The binding site on this Bacteroidota phosphohistidine phosphatase poses a mixed chemical problem. Built largely from loops, it sets lysines and arginines beside an exposed tryptophan and leucine, so a partner has to accommodate both charge and nonpolar surface. The binder here is a 122-residue nanobody. Every structure and effect described below is a computed prediction, and none has been measured.

Target sequence: MKKIYVLRHAKSSWKDLSVADFNRPLNSRGKTDGPLISTYLRSRIDKIDFLHSSSSLRTYETSKFFTDRIRFIDIKYDESLYHSSSSEIINNIKNYDEKHHSAMIIAHNPGLTNLINELSNTILDNLPTTGLVEINFNCATWLDVSLDNSTILDIKFPKQLK

Starting nanobody: QVQLQESGGGSVQAGGSLKLSCAASGRTGPIDILGWFRQAPGQDREFVATIYEDGDTDYADSVKGRFTISRDNAKNTGYLQMNSLKPEDTAVYYCAAVYFDDGYDSPPYVYWGQGTQVTVSS

Computed backbone of the complex, before any changes:
Amino acid sequence: MKKIYVLRHAKSSWKDLSVADFNRPLNSRGKTDGPLISTYLRSRIDKIDFLHSSSSLRTYETSKFFTDRIRFIDIKYDESLYHSSSSEIINNIKNYDEKHHSAMIIAHNPGLTNLINELSNTILDNLPTTGLVEINFNCATWLDVSLDNSTILDIKFPKQLK
Amino acid sequence: QVQLQESGGGSVQAGGSLKLSCAASGRTGPIDILGWFRQAPGQDREFVATIYEDGDTDYADSVKGRFTISRDNAKNTGYLQMNSLKPEDTAVYYCAAVYFDDGYDSPPYVYWGQGTQVTVSS
């Protein structure tokens, strides 16, 4: 059994358009929604083996709300996840260390929305900021993850917890 | 090519109101992020207001309660209603637009208008 938690970064600020996109920070709404979702997840679990996050500022700041509340065995901030396509994200998942059985992926749209829809029967119109999706794979290795062995176990958006 | 045209600027007495418009052309589909910024003489350009793709809004502290950002997606037009204007609101006002691109691995480009002058007399 392999499991992923797919998380889109929290809402980011467009107050300073001179800042490079990679360095855009969270806005105040994102700083409210981040803890809301991380607290929800902590009520269900206390550990995830691997955190795999884009290295942009908004994904990094989002990750802090989760690393503050949930134990992660290994953590990687990875520029290859910055605006990564669903195909690139799936290839990353297939190469995860086999000592890990669960992972959280923090990245960007449209790649995350497309990823979830490719691992399901197109269940989402859009993954909103701070949207969390739990996906289980009935397979022994990360290499074998696919639509055929995937099950969506949970979907949680900030609006559902307010 | 995307073009943004601001209008609605002008001169008004302190306490007055103006409504700015920002019309987008050169691309189909709605603006994903629309913002207003301003620059007074000798000052850096500063944030005024943003409206997000989901309708959420954000404002600079100096304009909260006095300014309202809105948009009409059918017309590809954004608006800034400015009430209770003060002399310190005098500036060139710029709109900015961001369009999200499907399936691309690069960050979106920001488009700027040419600006419209707002002058508030005491």

Residues are numbered sequentially along each chain, without an antibody numbering scheme. Each variant is built on and compared with the template, the best design so far. Changed residues always belong to the nanobody, and their contact partners to the target.

## Variant 1: D56P+G103T

Asp56 in CDR2 packs against the target's Lys11 and forms a salt bridge with Arg29, while Gly103 in CDR3 grazes Pro110. The variant ranks far worse and has no reliable binding pose. Proline removes a charge and constrains the backbone, either of which could hurt, but the two changes cannot be separated. The starting design remains the template.

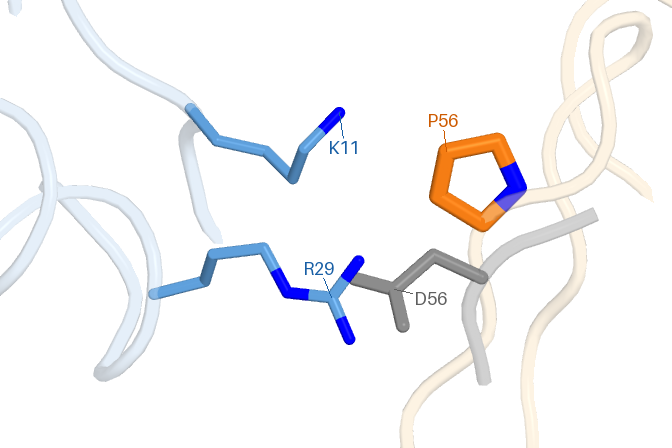
D56P near the target's Lys11 and Arg29, with the old side chain gray, the new one orange and target residues blue. Each close-up shows one of several predicted models, with close polar atoms joined by dashes; the text counts only contacts that most of the models share.

## Variant 2: T50D+D54P+D56R

All three changes lie in CDR2. Thr50 brushes Trp14, Asp54 pairs with Lys11, and Asp56 contacts Lys11 and Arg29. This combination ranks far worse, with no dependable pose. It removes two acids and puts a positive charge beside basic target residues, so repulsion is plausible.

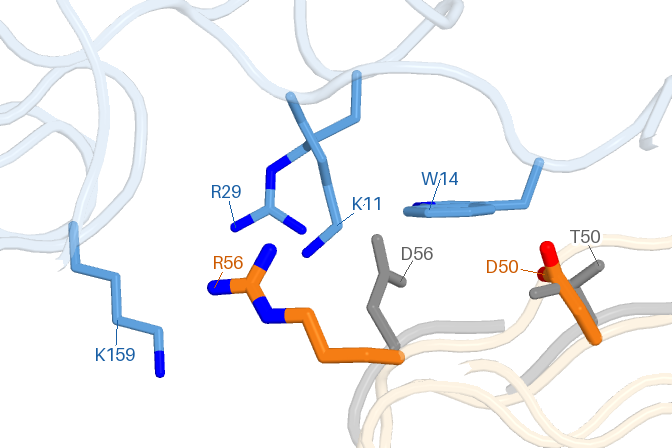
D56R and T50D, laid onto the template's pose, near the target's Lys11, Trp14 and Arg29.

## Variant 3: F100I+D105Y

In CDR3, Phe100 lightly touches Trp14 and Asp105 lightly touches His83. The ranking is essentially unchanged, and the template is kept. Ile100 and Tyr105 now pack against those same partners, so closer packing does not always bring a net gain.

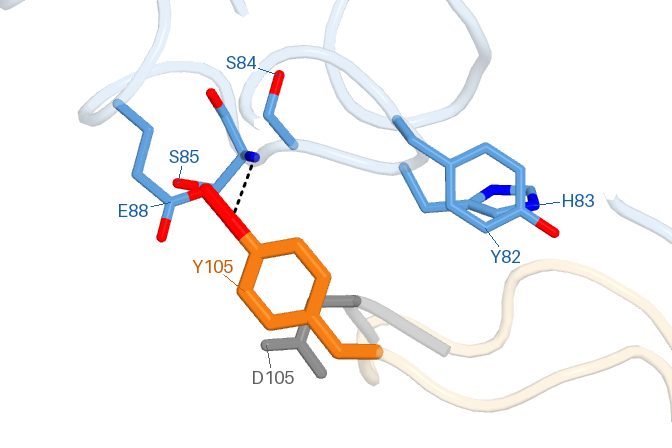
D105Y beside the target's Tyr82, His83 and Ser84.

## Variant 4: I33N+P107T

Ile33 in CDR1 rests on Trp14, and Pro107 in CDR3 rests on Asp21. The pair of changes ranks far worse and leaves the binding mode uncertain. A polar amide is probably a poor cover for the tryptophan ring, though losing proline may also loosen CDR3.

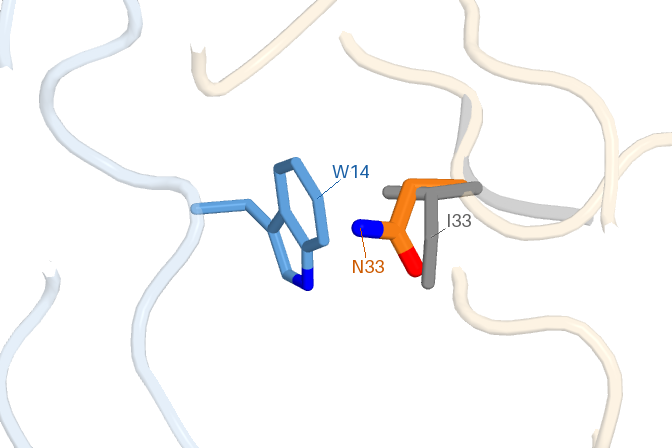
I33N, laid onto the template's pose, beside the target's Trp14.

## Variant 5: Y52P+D56A

Tyr52 in CDR2 packs on Lys11 and Trp14 and hydrogen-bonds to Asn27 and the Ser12 backbone. Asp56 supplies the salt bridge to Arg29. The result ranks worse, and no convincing pose emerges. Neither replacement offers a polar side chain, which may leave this charged patch without suitable partners.

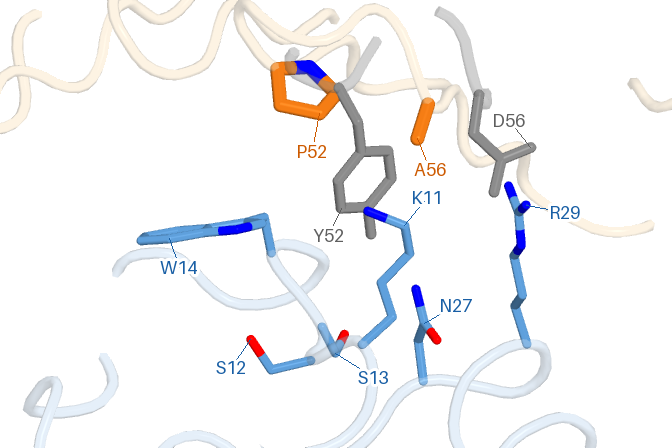
Y52P and D56A near the target's Lys11, Trp14, Asn27 and Arg29.

## Variant 6: I33F+D58H

Ile33 lies against Trp14, and Asp58 in CDR2 forms a salt bridge with Lys15. Replacing both ranks far worse, without a trustworthy pose. Phenylalanine may fit the space poorly despite being nonpolar, and histidine gives up the negative charge facing the lysine.

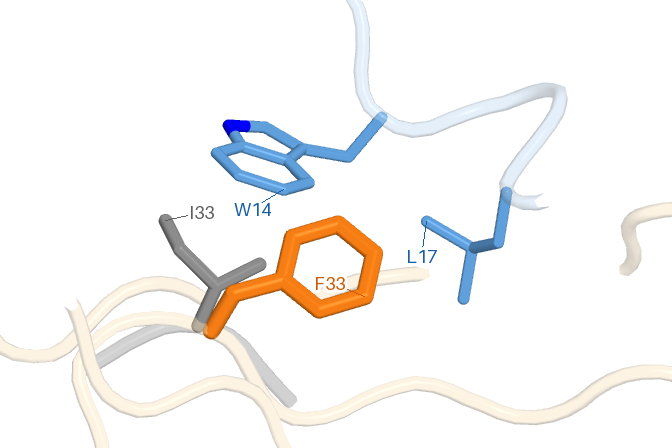
I33F, laid onto the template's pose, near the target's Trp14 and Leu17.

## Variant 7: Y52F+D58Y+G103A

Tyr52 makes two hydrogen bonds besides its packing, Asp58 pairs with Lys15, and Gly103 skims Pro110. The variant ranks worse and cannot be placed with confidence. Losing the hydroxyl at 52 and the acid at 58 could both weaken the predicted polar interactions.

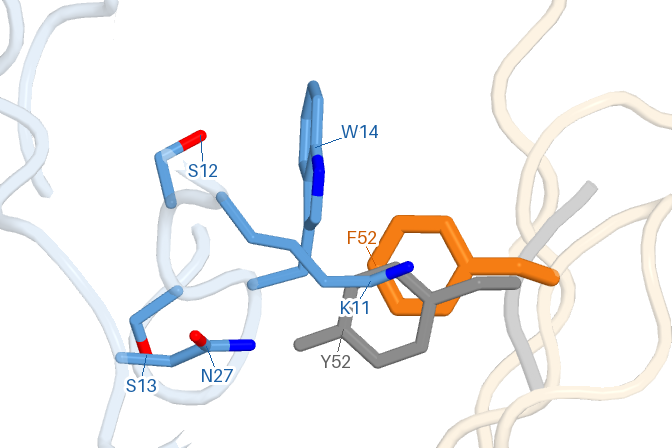
Y52F, laid onto the template's pose, near the target's Lys11, Ser12, Trp14 and Asn27.

## Variant 8: Y59M+G103I

Both original residues are peripheral, with Tyr59 in CDR2 just reaching Lys15 and Gly103 just reaching Pro110. The variant ranks about level with the template, which stays. Neither new side chain holds a steady contact, although the nanobody's Asp105 now packs on Ser84 and Pro110, and its Pro107 on Tyr82. Position 103 apparently tolerates bulk, so side-chain size there is an unlikely explanation for the earlier losses.

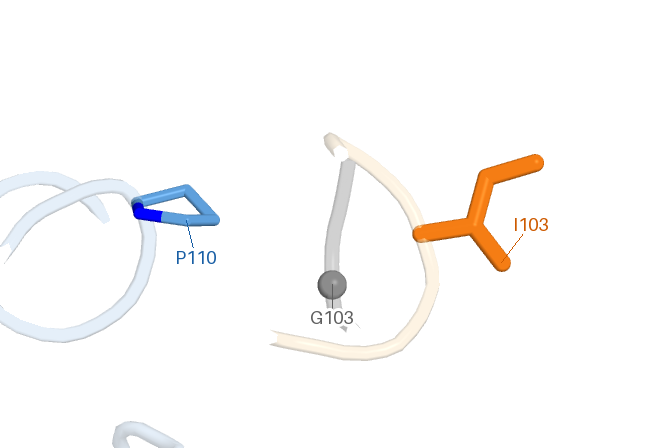
G103I near the target's Pro110.

## Variant 9: T50W+Y52D

Thr50 makes slight contact with Trp14, next to Tyr52 and its contacts with Lys11, Ser12, Trp14 and Asn27. Together the changes rank worse. Trp50 packs on Lys11 and Trp14, Asp52 forms a salt bridge with Lys11, and the nanobody shifts on the target. The large indole may force that shift, offsetting the new contacts.

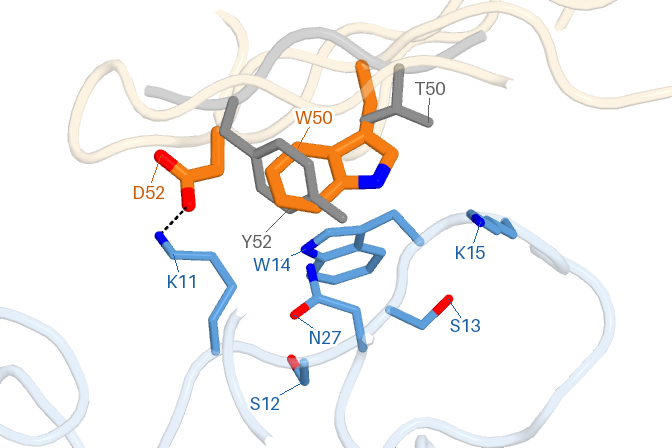
Y52D and T50W near the target's Lys11, Trp14, Lys15 and Asn27.

## Variant 10: V98I+G103S+S106T

In CDR3, Val98 packs on Trp14, while Gly103 and Ser106 make glancing contacts with Pro110 and His83. These modest substitutions rank far worse, and the pose becomes unreliable. An extra carbon at 98 might crowd the tryptophan, but no single cause can be identified.

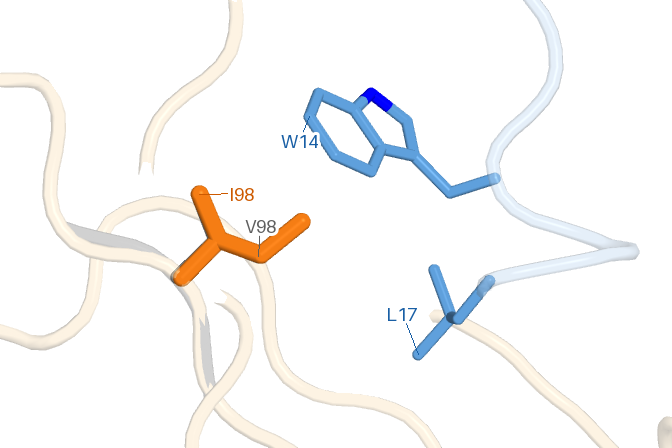
V98I, laid onto the template's pose, near the target's Trp14 and Leu17.

## Variant 11: I33M+D56E

Ile33 covers part of Trp14, and Asp56 sits against Lys11 while pairing with Arg29. Although one position stays nonpolar and the other acidic, the variant ranks far worse and lacks a credible pose. Both replacements are longer and more flexible, suggesting that shape matters at one or both sites.

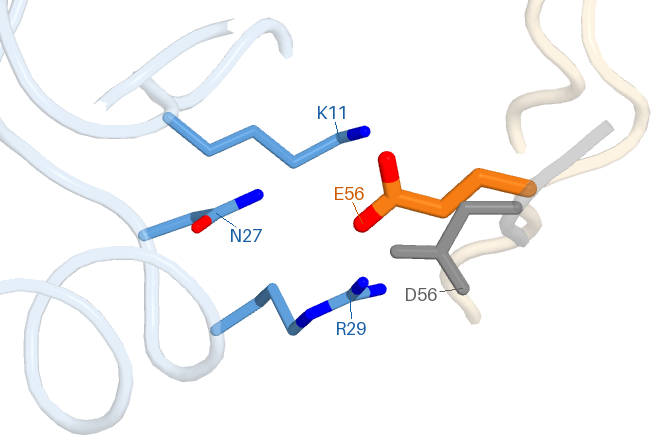
D56E, laid onto the template's pose, near the target's Lys11, Asn27 and Arg29.

## Variant 12: I33V+D54L+G103P

Ile33 contacts Trp14, Asp54 forms a salt bridge with Lys11, and Gly103 sits at the edge of Pro110. Again the design ranks far worse, with no well-defined pose. Reduced cover for the tryptophan, a lost charge and a stiffer CDR3 are all possible causes.

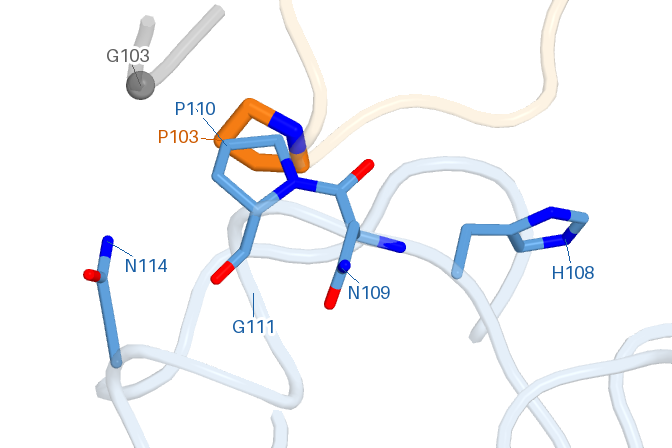
G103P, laid onto the template's pose, near the target's His108, Asn109 and Pro110.

## Variant 13: Y52N+G103V+P107L

Tyr52 packs and hydrogen-bonds around Lys11 and Trp14, Gly103 grazes Pro110, and Pro107 leans on Asp21. The combination ranks worse. Asn52 only brushes Lys11, Val103 has no lasting contact, and Leu107 merely skims Asp21 and Tyr82. The nanobody's Asp54 also loses its salt bridge with Lys11, so a looser hold on that lysine probably contributes.

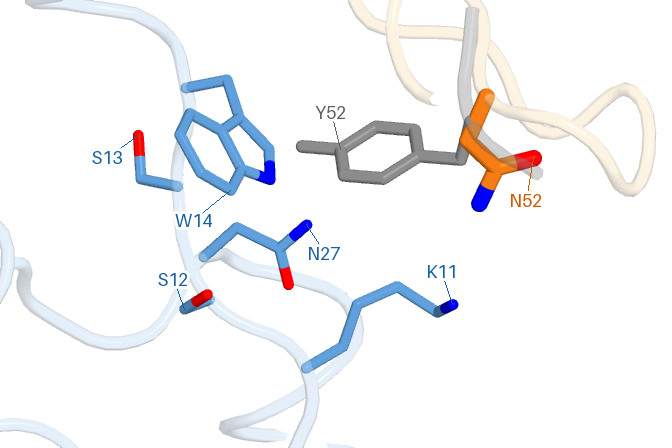
Y52N near the target's Lys11, Ser12, Trp14 and Asn27.

## Variant 14: Y59Q+F100S+S106D

Tyr59, Phe100 and Ser106 make only light contacts, with Lys15, Trp14 and His83 respectively. The variant ranks worse and yields no secure pose. Those contacts explain little, though serine removes nonpolar surface near Trp14 and Asp106 may be repelled by the target's Asp21.

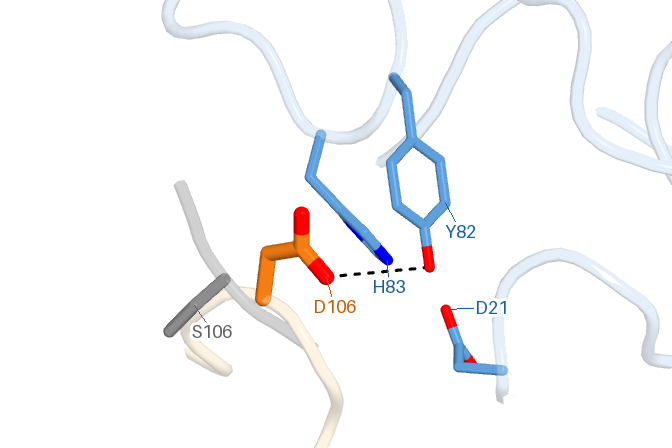
S106D near the target's Asp21, Tyr82 and His83.

## Variant 15: G29F+Y52D

Gly29 in CDR1 has no steady target contact, whereas Tyr52 touches Lys11, Ser12, Trp14 and Asn27. This variant ranks better and becomes the template, carrying both changes forward. Phe29 makes no steady contact either, while Asp52 forms a salt bridge with Lys11. Elsewhere, the nanobody's Glu53 gains a salt bridge with Arg8, and its Val98 now packs on Leu17.

Added charge pairing may compensate for the tyrosine's lost contacts. However, Y52D also appears in variant 9, which ranks worse, so its value seems to depend on the accompanying change. Trp50 may be harmful there, or Phe29 may help here by shaping CDR1.

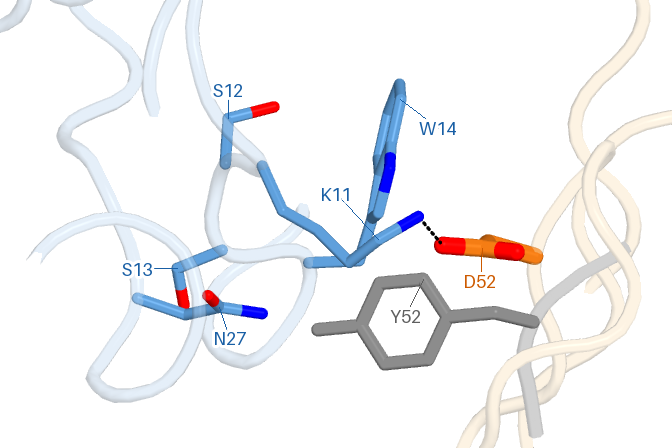
Y52D near the target's Lys11, Ser12, Trp14 and Asn27.

## Variant 16: D58E+D105E+P108Y

In the new template, Asp58 only brushes Lys15 and Asn27, and Asp105 only brushes Tyr82 and His83. Pro108 in CDR3 packs on Trp14 and Asp21. The variant ranks better, and all three changes are kept.

Glu58 packs against Lys15 and forms a salt bridge with it. Glu105 pairs with both Arg8 and Arg58 and hydrogen-bonds to His9. Tyr108 retains the proline's partners, while the nanobody's Val110 loses its packing on Leu17. Glutamate's extra methylene probably lets each acid reach charges that aspartate misses in this template, although no change is tested alone.

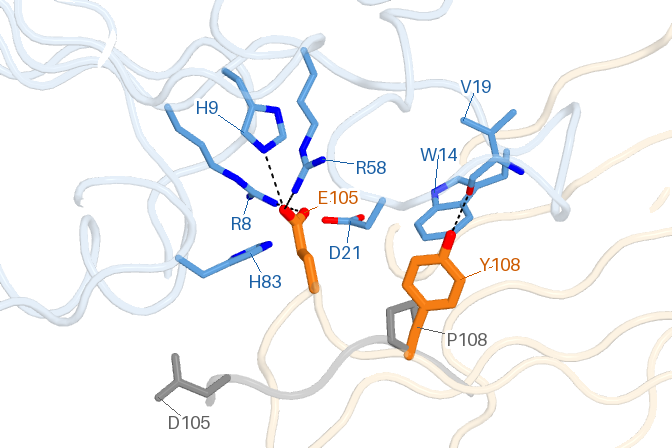
D105E and P108Y, with the previous binder laid onto the new pose, near the target's Arg8, His9, Trp14, Asp21 and Arg58.

## What the target asks of a binder

Variant 16 is the best design overall. It carries G29F+Y52D+D58E+D105E+P108Y and ranks far better than the start, although its predicted interface is only moderately certain.

Final nanobody: QVQLQESGGGSVQAGGSLKLSCAASGRTFPIDILGWFRQAPGQDREFVATIDEDGDTEYADSVKGRFTISRDNAKNTGYLQMNSLKPEDTAVYYCAAVYFDDGYESPYYVYWGQGTQVTVSS

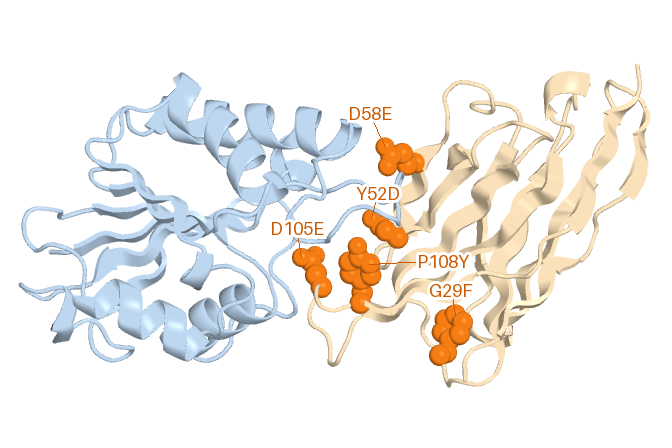
The final complex, with the target pale blue, the binder pale orange and side chains that differ from the start as orange spheres.

The predictions favor acids that can reach the target's basic residues. The nanobody's Asp52, Asp54 and Asp56 surround Lys11, with Asp56 also pairing with Arg29. Its longer Glu58 meets Lys15, and its Glu105 engages Arg8, Arg58 and His9.

They also favor close, largely nonpolar packing around the target's Trp14, supplied by Ile33, Thr50, Val98, Phe100 and Tyr108. The nanobody's framework completes the interface, with Phe37 and Trp112 on the target's Leu17, and Phe37 and Phe47 against Lys15.

The changes to avoid, on these predictions, are replacing Ile33, Asp54 or Asp56, removing the acid at 58, putting a bulky ring at 50 and introducing proline into CDR2. Every variant that does so ranks worse or far worse, though always alongside other changes, so each warning remains an inference.